The target is an archaeal Roadblock/LC7 domain-containing protein.

Target sequence: MNEIITLLDQLMNVDGVLGCGVVTRDGRPVEMRLPDRMNQETVAIMCATVFGGSTTLHTEAGKSTPTSIKTKTDGYRTEIYQCGRRSLAIIMQEEKSDRDEVKKIVQMLGSEFGSI

Starting minibinder sequence: MGKEELMEKIRELVAATERILKMPGLTEDQELDLKAIRNHGKILLRQLKEGTAEVANAEQWYRFLAAHTAVIERRI

Predicted structure:
């Protein structure tokens, strides 16, 4: 059984989650659950390059690689989490989502990608 | 910047990332970030050629990616 698929399906069942996925740090989709209008390739590459930019921003300040990026617009939130060494999780959600449940599942995803 | 000039600049960026990836001294993070920049540049080129990307939007991405590449290169 693919634990990644199970965990992403669980994320999609969390109140307020609109989409989610796992991508590689070099911008390739691993497994995605996006609305049909969104291009998986484009989302994966933007997720990776946004995260990479944040990494460099932090190293310019003499700080370590960030564990997450959280962005918000009106009523909507996108979060990117480091997921093992070579992967990222992206969660697209309403502002009023069940954020504690999202965090729990993201932590479980991190455990599945420890060696990637 | 016009579409054709932007595409030429993005091709130059992709070539620069490929050159830097061959250099010694990259950290794992720098290597992964450069691969993502290279791949993003290639996607932008395809989208511009196919007409599925707005030029102004692609230019903003190019500027971000080019700046990021320059920072990495200075550090190695």
């Amino acid at each position: 059984m693919n634990e990644i698929i199970t965990l992403l399906d669980q994320l999609m069942n969390v109140d307020g989650v609109l989409g989610c996925g796992v991508v590689t740090r070099d911008g390739r989709p691993v497994e995605m659950r996006l609305p049909d209008r969104m291009n998986q390739e484009t989302v994966a590459i933007m997720c990776a390059t946004v995260f990479g930019g944040s990494t460099t921003l932090h190293t310019e300040a003499g700080k370590s690689t960030p564990t997450s990026i959280k962005t918000k617009t009106d009523g909507y939130r996108t979060e990117i989490y480091q997921c093992g060494r070579r992967s990222l999780a992206i969660i697209m959600q309403e502002e009023k989502s069940d954020r504690d449940e999202v965090k729990k599942i993201v932590q479980m995803l991190g455990s599945e990608f420890g060696s990637i | 910047m016009g579409k054709e000039e932007l595409m030429e600049k993005i091709r130059e960026l992709v070539a620069a990332t490929e050159r830097i990836l061959k250099m010694p001294g990259l950290t794992e993070d720098q290597e992964l970030d450069l691969k993502a920049i290279r791949n993003h540049g290639k996607i932008l080129l395809r989208q511009l050629k196919e007409g599925t990307a707005e030029v102004a939007n692609a230019e903003q991405w190019y500027r971000f990616l080019a700046a990021h590449t320059a920072v990495i290169e200075r550090r190695i």

All structures and binding effects described here come from computation, not from measurement.

## Variant 1: L26K

The binder's L26 lies in a loop and has no stable contact with the target. Does L26K impair binding?

Prediction: No, binding is expected to stay intact. Lysine makes no lasting contact either, which probably explains the tolerance. The starting sequence remains the working design.

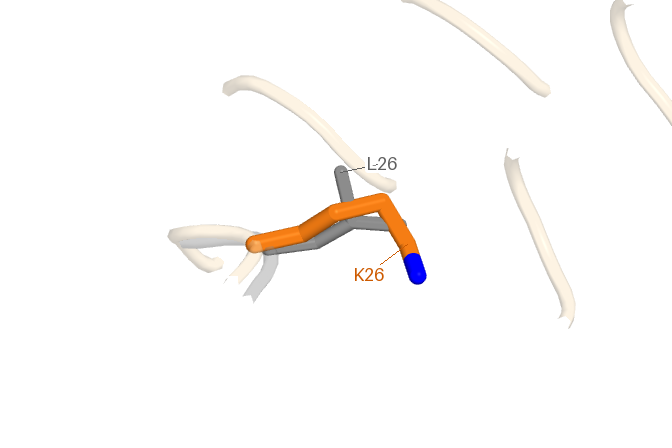
L26K, with the old side chain gray and the new one orange; target residues, blue in the close-ups, are too distant to appear here. Dashes in these pictures mark polar contacts in a single prediction; the text counts only contacts that most of the models share.

## Variant 2: H68N

H68, in the binder's third helix, rests against target G52 and T56, hydrogen-bonding to the G52 backbone and to T56. What is the expected effect of H68N?

Prediction: It is expected to enhance binding greatly. Asparagine keeps only the T56 hydrogen bond, but binder A36 now meets target A48, and binder R74 forms a salt bridge with target E60. The smaller side chain may let the helices settle more snugly. H68N joins the working design.

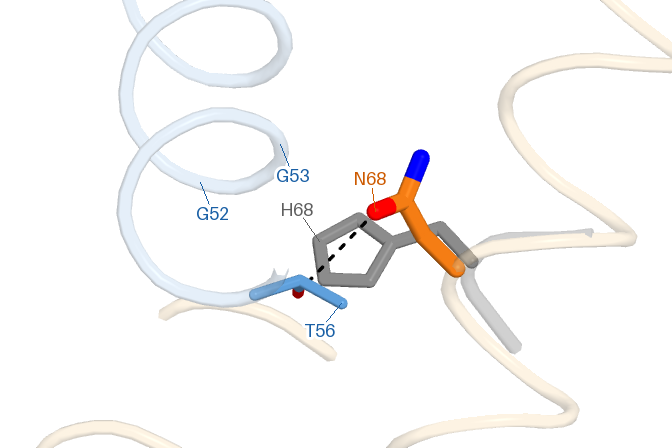
H68N beside target G52, G53 and T56.

## Variant 3: A36V

A36, in the binder's second helix, nestles against target D26 and A48. Would A36V disrupt binding?

Prediction: Yes, modelled binding is severely disrupted. Valine touches the same residues, but binder H40 loses target M46, binder Q47 loses its hydrogen bond to target T42, and binder W61 shifts from target V50 to T49. The branched side chain probably needs more room than this spot offers. A36 stays.

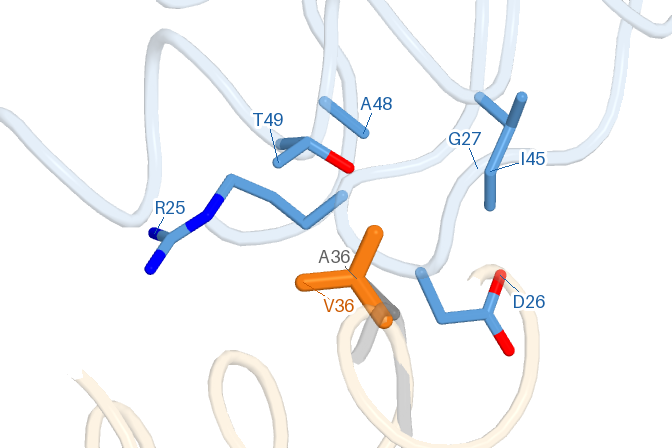
A36V among target residues including D26, A48 and T49.

## Variant 4: D33Q

D33, in the binder's second helix, forms a salt bridge with target R25 and lies against G52. True or false: with D33Q, the binder no longer binds as well as the working design.

Prediction: False; it is predicted to bind about as well. Glutamine stays against target G52 and hydrogen-bonds to its backbone and to T56, perhaps offsetting the lost salt bridge. The substitution is not kept.

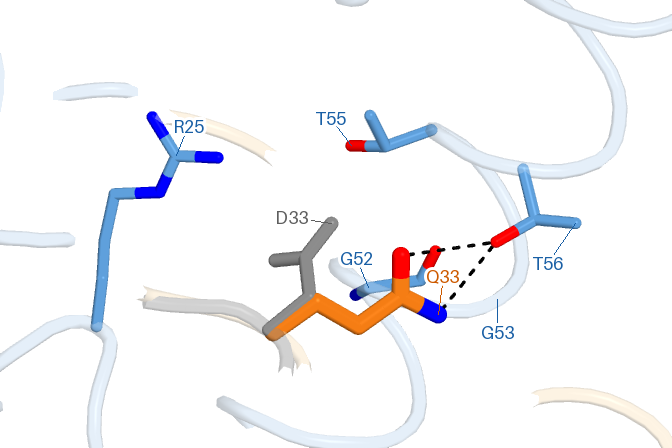
D33Q near target R25, G52 and T56.

## Variant 5: F64L

The binder's F64, in the third helix, covers target T49 and G53. Imagine a version that differs from the working design only by F64L. How would its affinity compare?

Prediction: Its computed affinity is lower. Leucine finds no stable contact, and the links from binder Q47 to target T42 and binder W61 to target V50 disappear. A broad ring probably suits the flat surface at a glycine better. F64 stays.

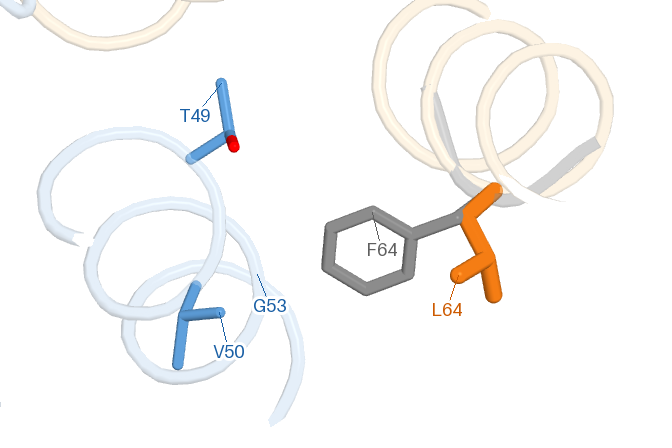
F64L opposite target T49, V50 and G53.

## Variant 6: D33N

The binder's D33 still pairs with target R25 and touches G52. What is the verdict on D33N?

Prediction: Favourable, with improved binding in the model. Asparagine gives up the salt bridge, rests on target G52, and hydrogen-bonds to the G52 backbone and T56. Its amide can donate hydrogen bonds, as a charged aspartate cannot. Glutamine made the same contacts without benefit, so contacts alone do not explain the gain; the shorter, less flexible side chain may matter. The working design now carries D33N/H68N.

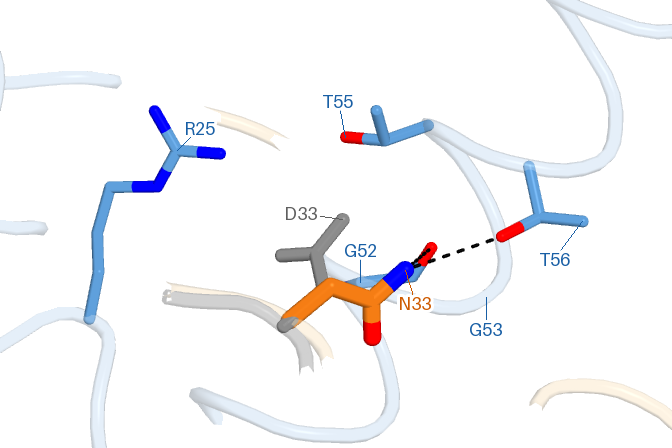
D33N near target R25, G52 and T56.

## Variant 7: H40Y

H40, in the binder's second helix, sits against target I45, M46 and T49 and hydrogen-bonds to T49. Does H40Y impair binding?

Prediction: Yes, predicted binding is badly impaired. Tyrosine touches all three but loses the hydrogen bond. Binder A36, W61 and L65 lose target A48, V50 and T49, respectively, although W61 picks up T49. Target R86 gains a salt bridge with binder E31 but also nears the like-charged binder K35. The larger ring appears to shift the interface. H40 stays.

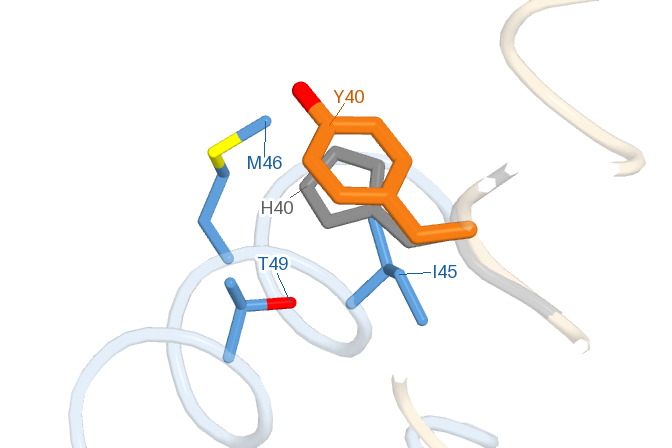
H40Y against target I45, M46 and T49.

## Variant 8: D29F

D29, early in the binder's second helix, forms a salt bridge with target R25 and both touches and hydrogen-bonds to target T65. In short, what should D29F do to binding?

Prediction: It is expected to diminish binding sharply. Phenylalanine merely leans on target R25, and binder A36 loses target A48. Added packing between binder N68 and target T56 apparently cannot replace the two polar links. D29 stays.

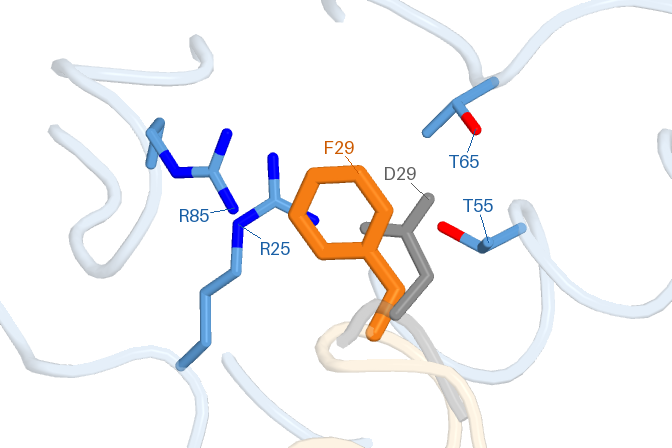
D29F near target R25, T55, T65 and R85.

## Variant 9: D29N

The binder's D29 bridges target R25 and T65. Would D29N disrupt binding?

Prediction: Yes, modelled binding is weakened. Asparagine hydrogen-bonds to both target residues, but the salt bridge and the packing against T65 are gone. Since the shape is nearly unchanged, the negative charge probably matters. D29 is retained.

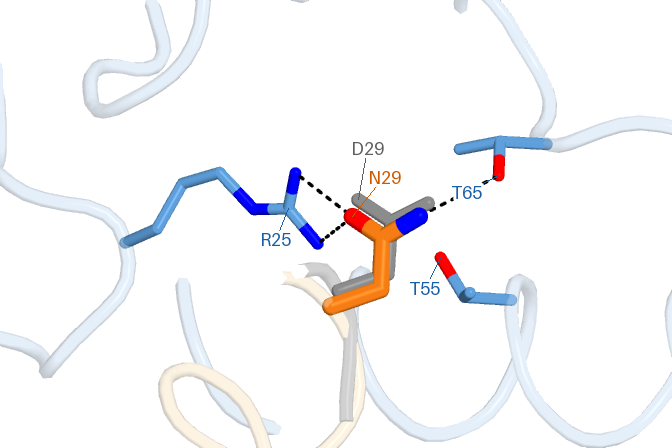
D29N beside target R25, T55 and T65.

## Variant 10: D29K

The carboxylate of binder D29 engages target R25 and T65. True or false: with D29K, the binder no longer binds as well as the working design.

Prediction: True, it is predicted to bind far less well. Lysine keeps only a hydrogen bond to target T65. It cannot form a salt bridge with R25 and may be repelled by it. The substitution is dropped.

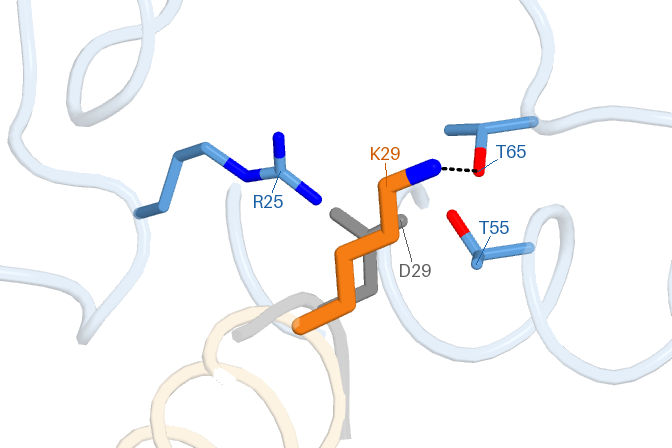
D29K beside target R25, T55 and T65.

## Variant 11: R75K

R75, at the end of the binder's third helix, touches target T59 and forms a salt bridge with E60. Imagine the working design with only R75K added. How would its affinity compare?

Prediction: Computed affinity is roughly unchanged. Lysine preserves both contacts, suggesting that either long, positive side chain serves. The working design keeps R75.

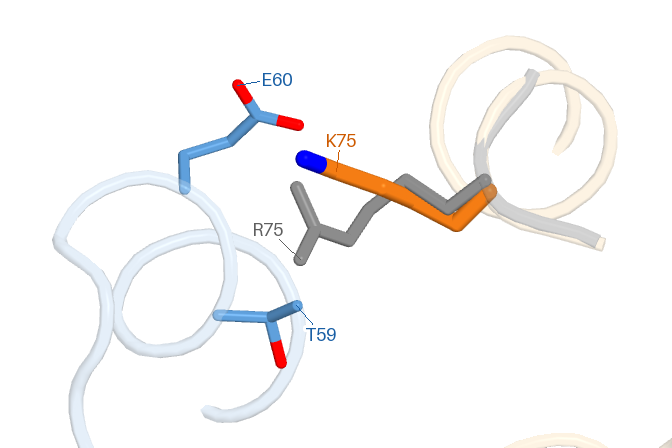
R75K beside target T59 and E60.

## Variant 12: A36F

The methyl group of binder A36 fits against target D26 and A48. What is the verdict on A36F?

Prediction: Unfavourable, with much weaker binding expected. The complex cannot be modelled with confidence, so no new contacts can be assigned. As with valine, lack of space is a plausible cause. A36 stays.

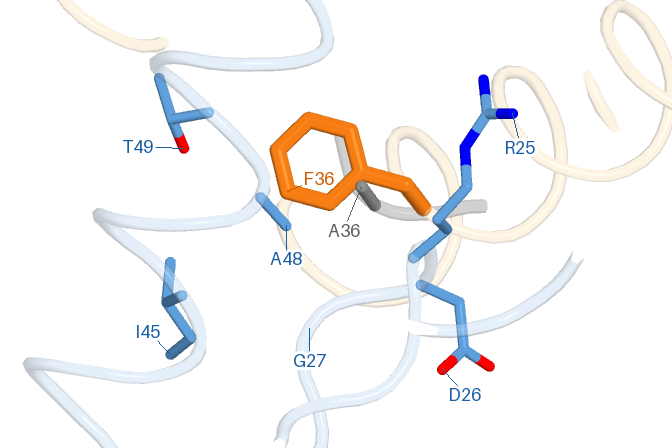
A36F with nearby target residues, including D26 and A48.

## Variant 13: D29Q

Binder D29 holds target R25 by a salt bridge and T65 by a hydrogen bond and packing. Does D29Q impair binding?

Prediction: Yes, heavily, according to the model. Glutamine hydrogen-bonds to target R25 but loses T65. It is neutral like asparagine but longer, and the poorer result suggests that length matters alongside charge. D29 stays.

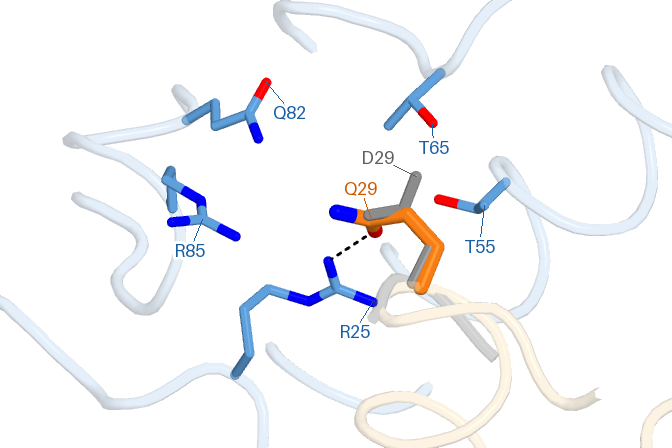
D29Q near target R25, T65, Q82 and R85.

## Variant 14: F64H

The ring of binder F64 lies over target T49 and G53. Briefly, what is the expected effect of F64H?

Prediction: It is expected to diminish binding. Histidine makes no lasting contact, and binder W61 loses target V50. Taken with leucine, this suggests that neither a smaller, polar ring nor hydrophobicity alone suffices. F64 is retained.

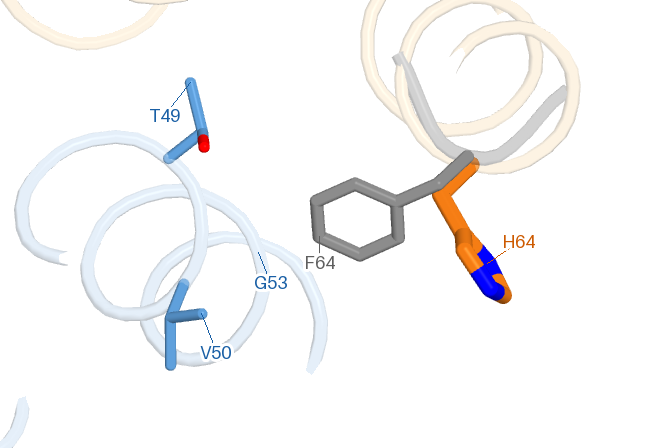
F64H opposite target T49, V50 and G53.

## Variant 15: A36E

Binder A36 is in contact with target D26 and A48. Would A36E disrupt binding?

Prediction: Yes, predicted binding falls steeply. Glutamate keeps both contacts and adds packing and a hydrogen bond with target T49. However, binder L65 loses T49, and binder W61 moves from target V50 to T49. Crowding would fit all three substitutions tried here, and a negative charge beside target D26 may add to the cost. A36 stays.

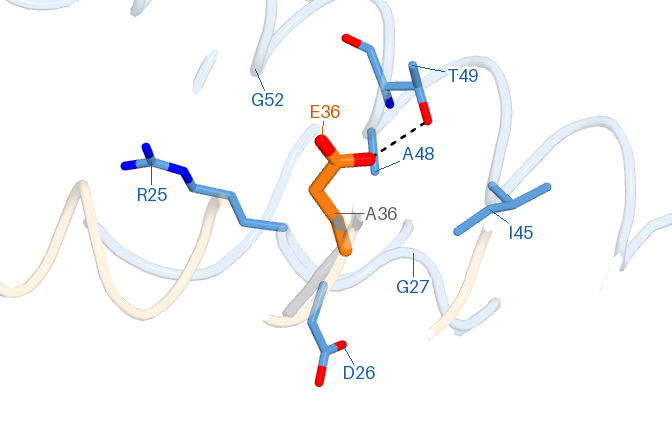
A36E among target residues including D26, A48 and T49.

## Variant 16: R46Y

R46, late in the binder's second helix, forms a salt bridge with target E41. True or false: with R46Y, the binder no longer binds as well as the working design.

Prediction: True, it binds less well in the model. Tyrosine has no stable partner, and binder W61 loses target V50. The missing charge pair is the likely cause. R46 stays.

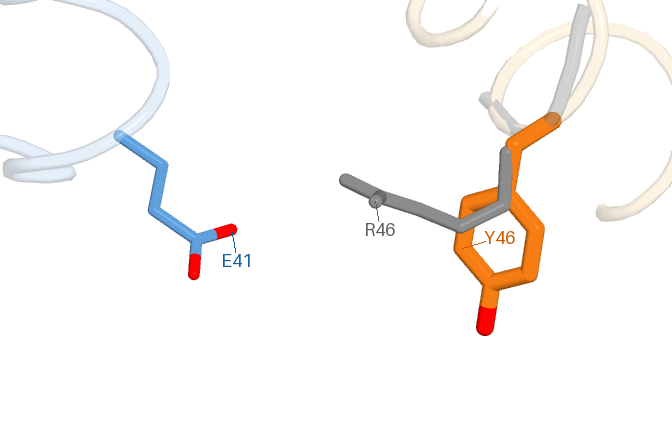
R46Y opposite target E41.

## Variant 17: L65I

L65, in the binder's third helix, touches target T49. Imagine changing the working design only by L65I. How would its affinity compare?

Prediction: The expected affinity is comparable. Isoleucine keeps the T49 contact, and binder F64 additionally reaches target V50. Either of these similarly sized hydrophobic residues seems to fit. L65 remains.

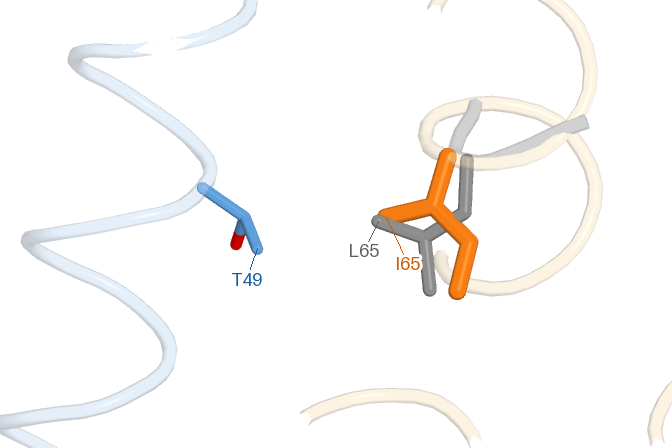
L65I beside target T49.

## Variant 18: K35L

K35, in the binder's second helix, only grazes target D26. What is the verdict on K35L?

Prediction: Neutral, with computed binding essentially unchanged. Leucine makes equally marginal contact, so this position probably contributes little. K35 remains.

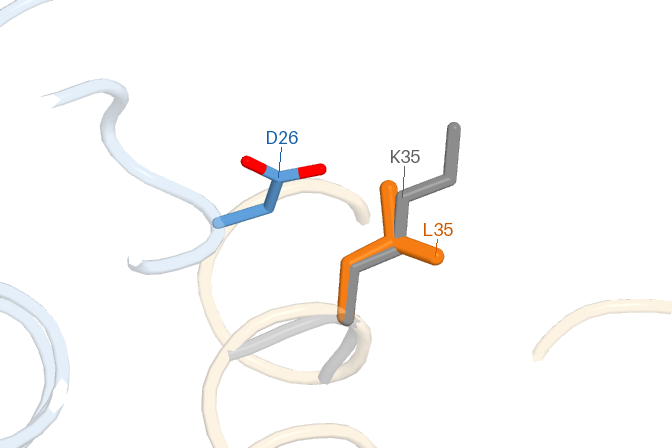
K35L near target D26.

## Variant 19: I43Y

I43, in the binder's second helix, rests against target E41 and I45. Does I43Y impair binding?

Prediction: Yes, binding is predicted to weaken. Tyrosine keeps both contacts and adds packing and a hydrogen bond with target T42, while binder K35 comes near the like-charged target R86. That repulsion or the ring's bulk may be responsible, but the contacts give no clear explanation. I43 stays.

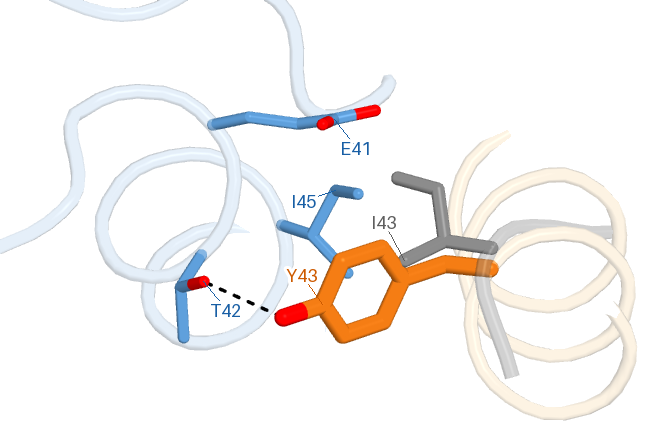
I43Y against target E41, T42 and I45.

## What the predictions favor

The best design carries D33N/H68N. It has a confidently modelled interface and is predicted to bind far better than the starting binder.

Final sequence: MGKEELMEKIRELVAATERILKMPGLTEDQELNLKAIRNHGKILLRQLKEGTAEVANAEQWYRFLAANTAVIERRI

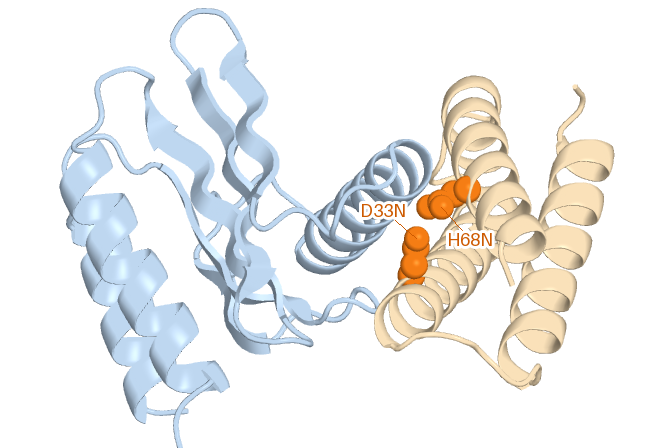
The final complex, with the target pale blue, the binder pale orange and the side chains that differ from the start as orange spheres.

The binder's second and third helices carry the interface. Opposite target G52 and T56, the predictions favor short, neutral amides: asparagine at binder positions 33 and 68. Binder position 36, against target D26 and A48, needs to stay as small as alanine. Around target T49, they favor binder H40 with its hydrogen bond, the broad nonpolar ring of F64, and leucine or isoleucine at 65. Nearby, binder I43 is preferred to tyrosine, and binder W61, never substituted, covers target M46 and V50.

Complementary charges flank this centre. The predictions favor aspartate at binder position 29 for target R25 and T65, arginine at 46 for target E41, and arginine or lysine at 75 for target E60. Binder positions 26 and 35 tolerate the substitutions tried.

The changes to avoid are added bulk at binder positions 36, 40 and 43, a smaller side chain at 64, and loss of the charge at 29 or 46. Extra contacts alone, as with A36E and I43Y, do not ensure better predicted binding.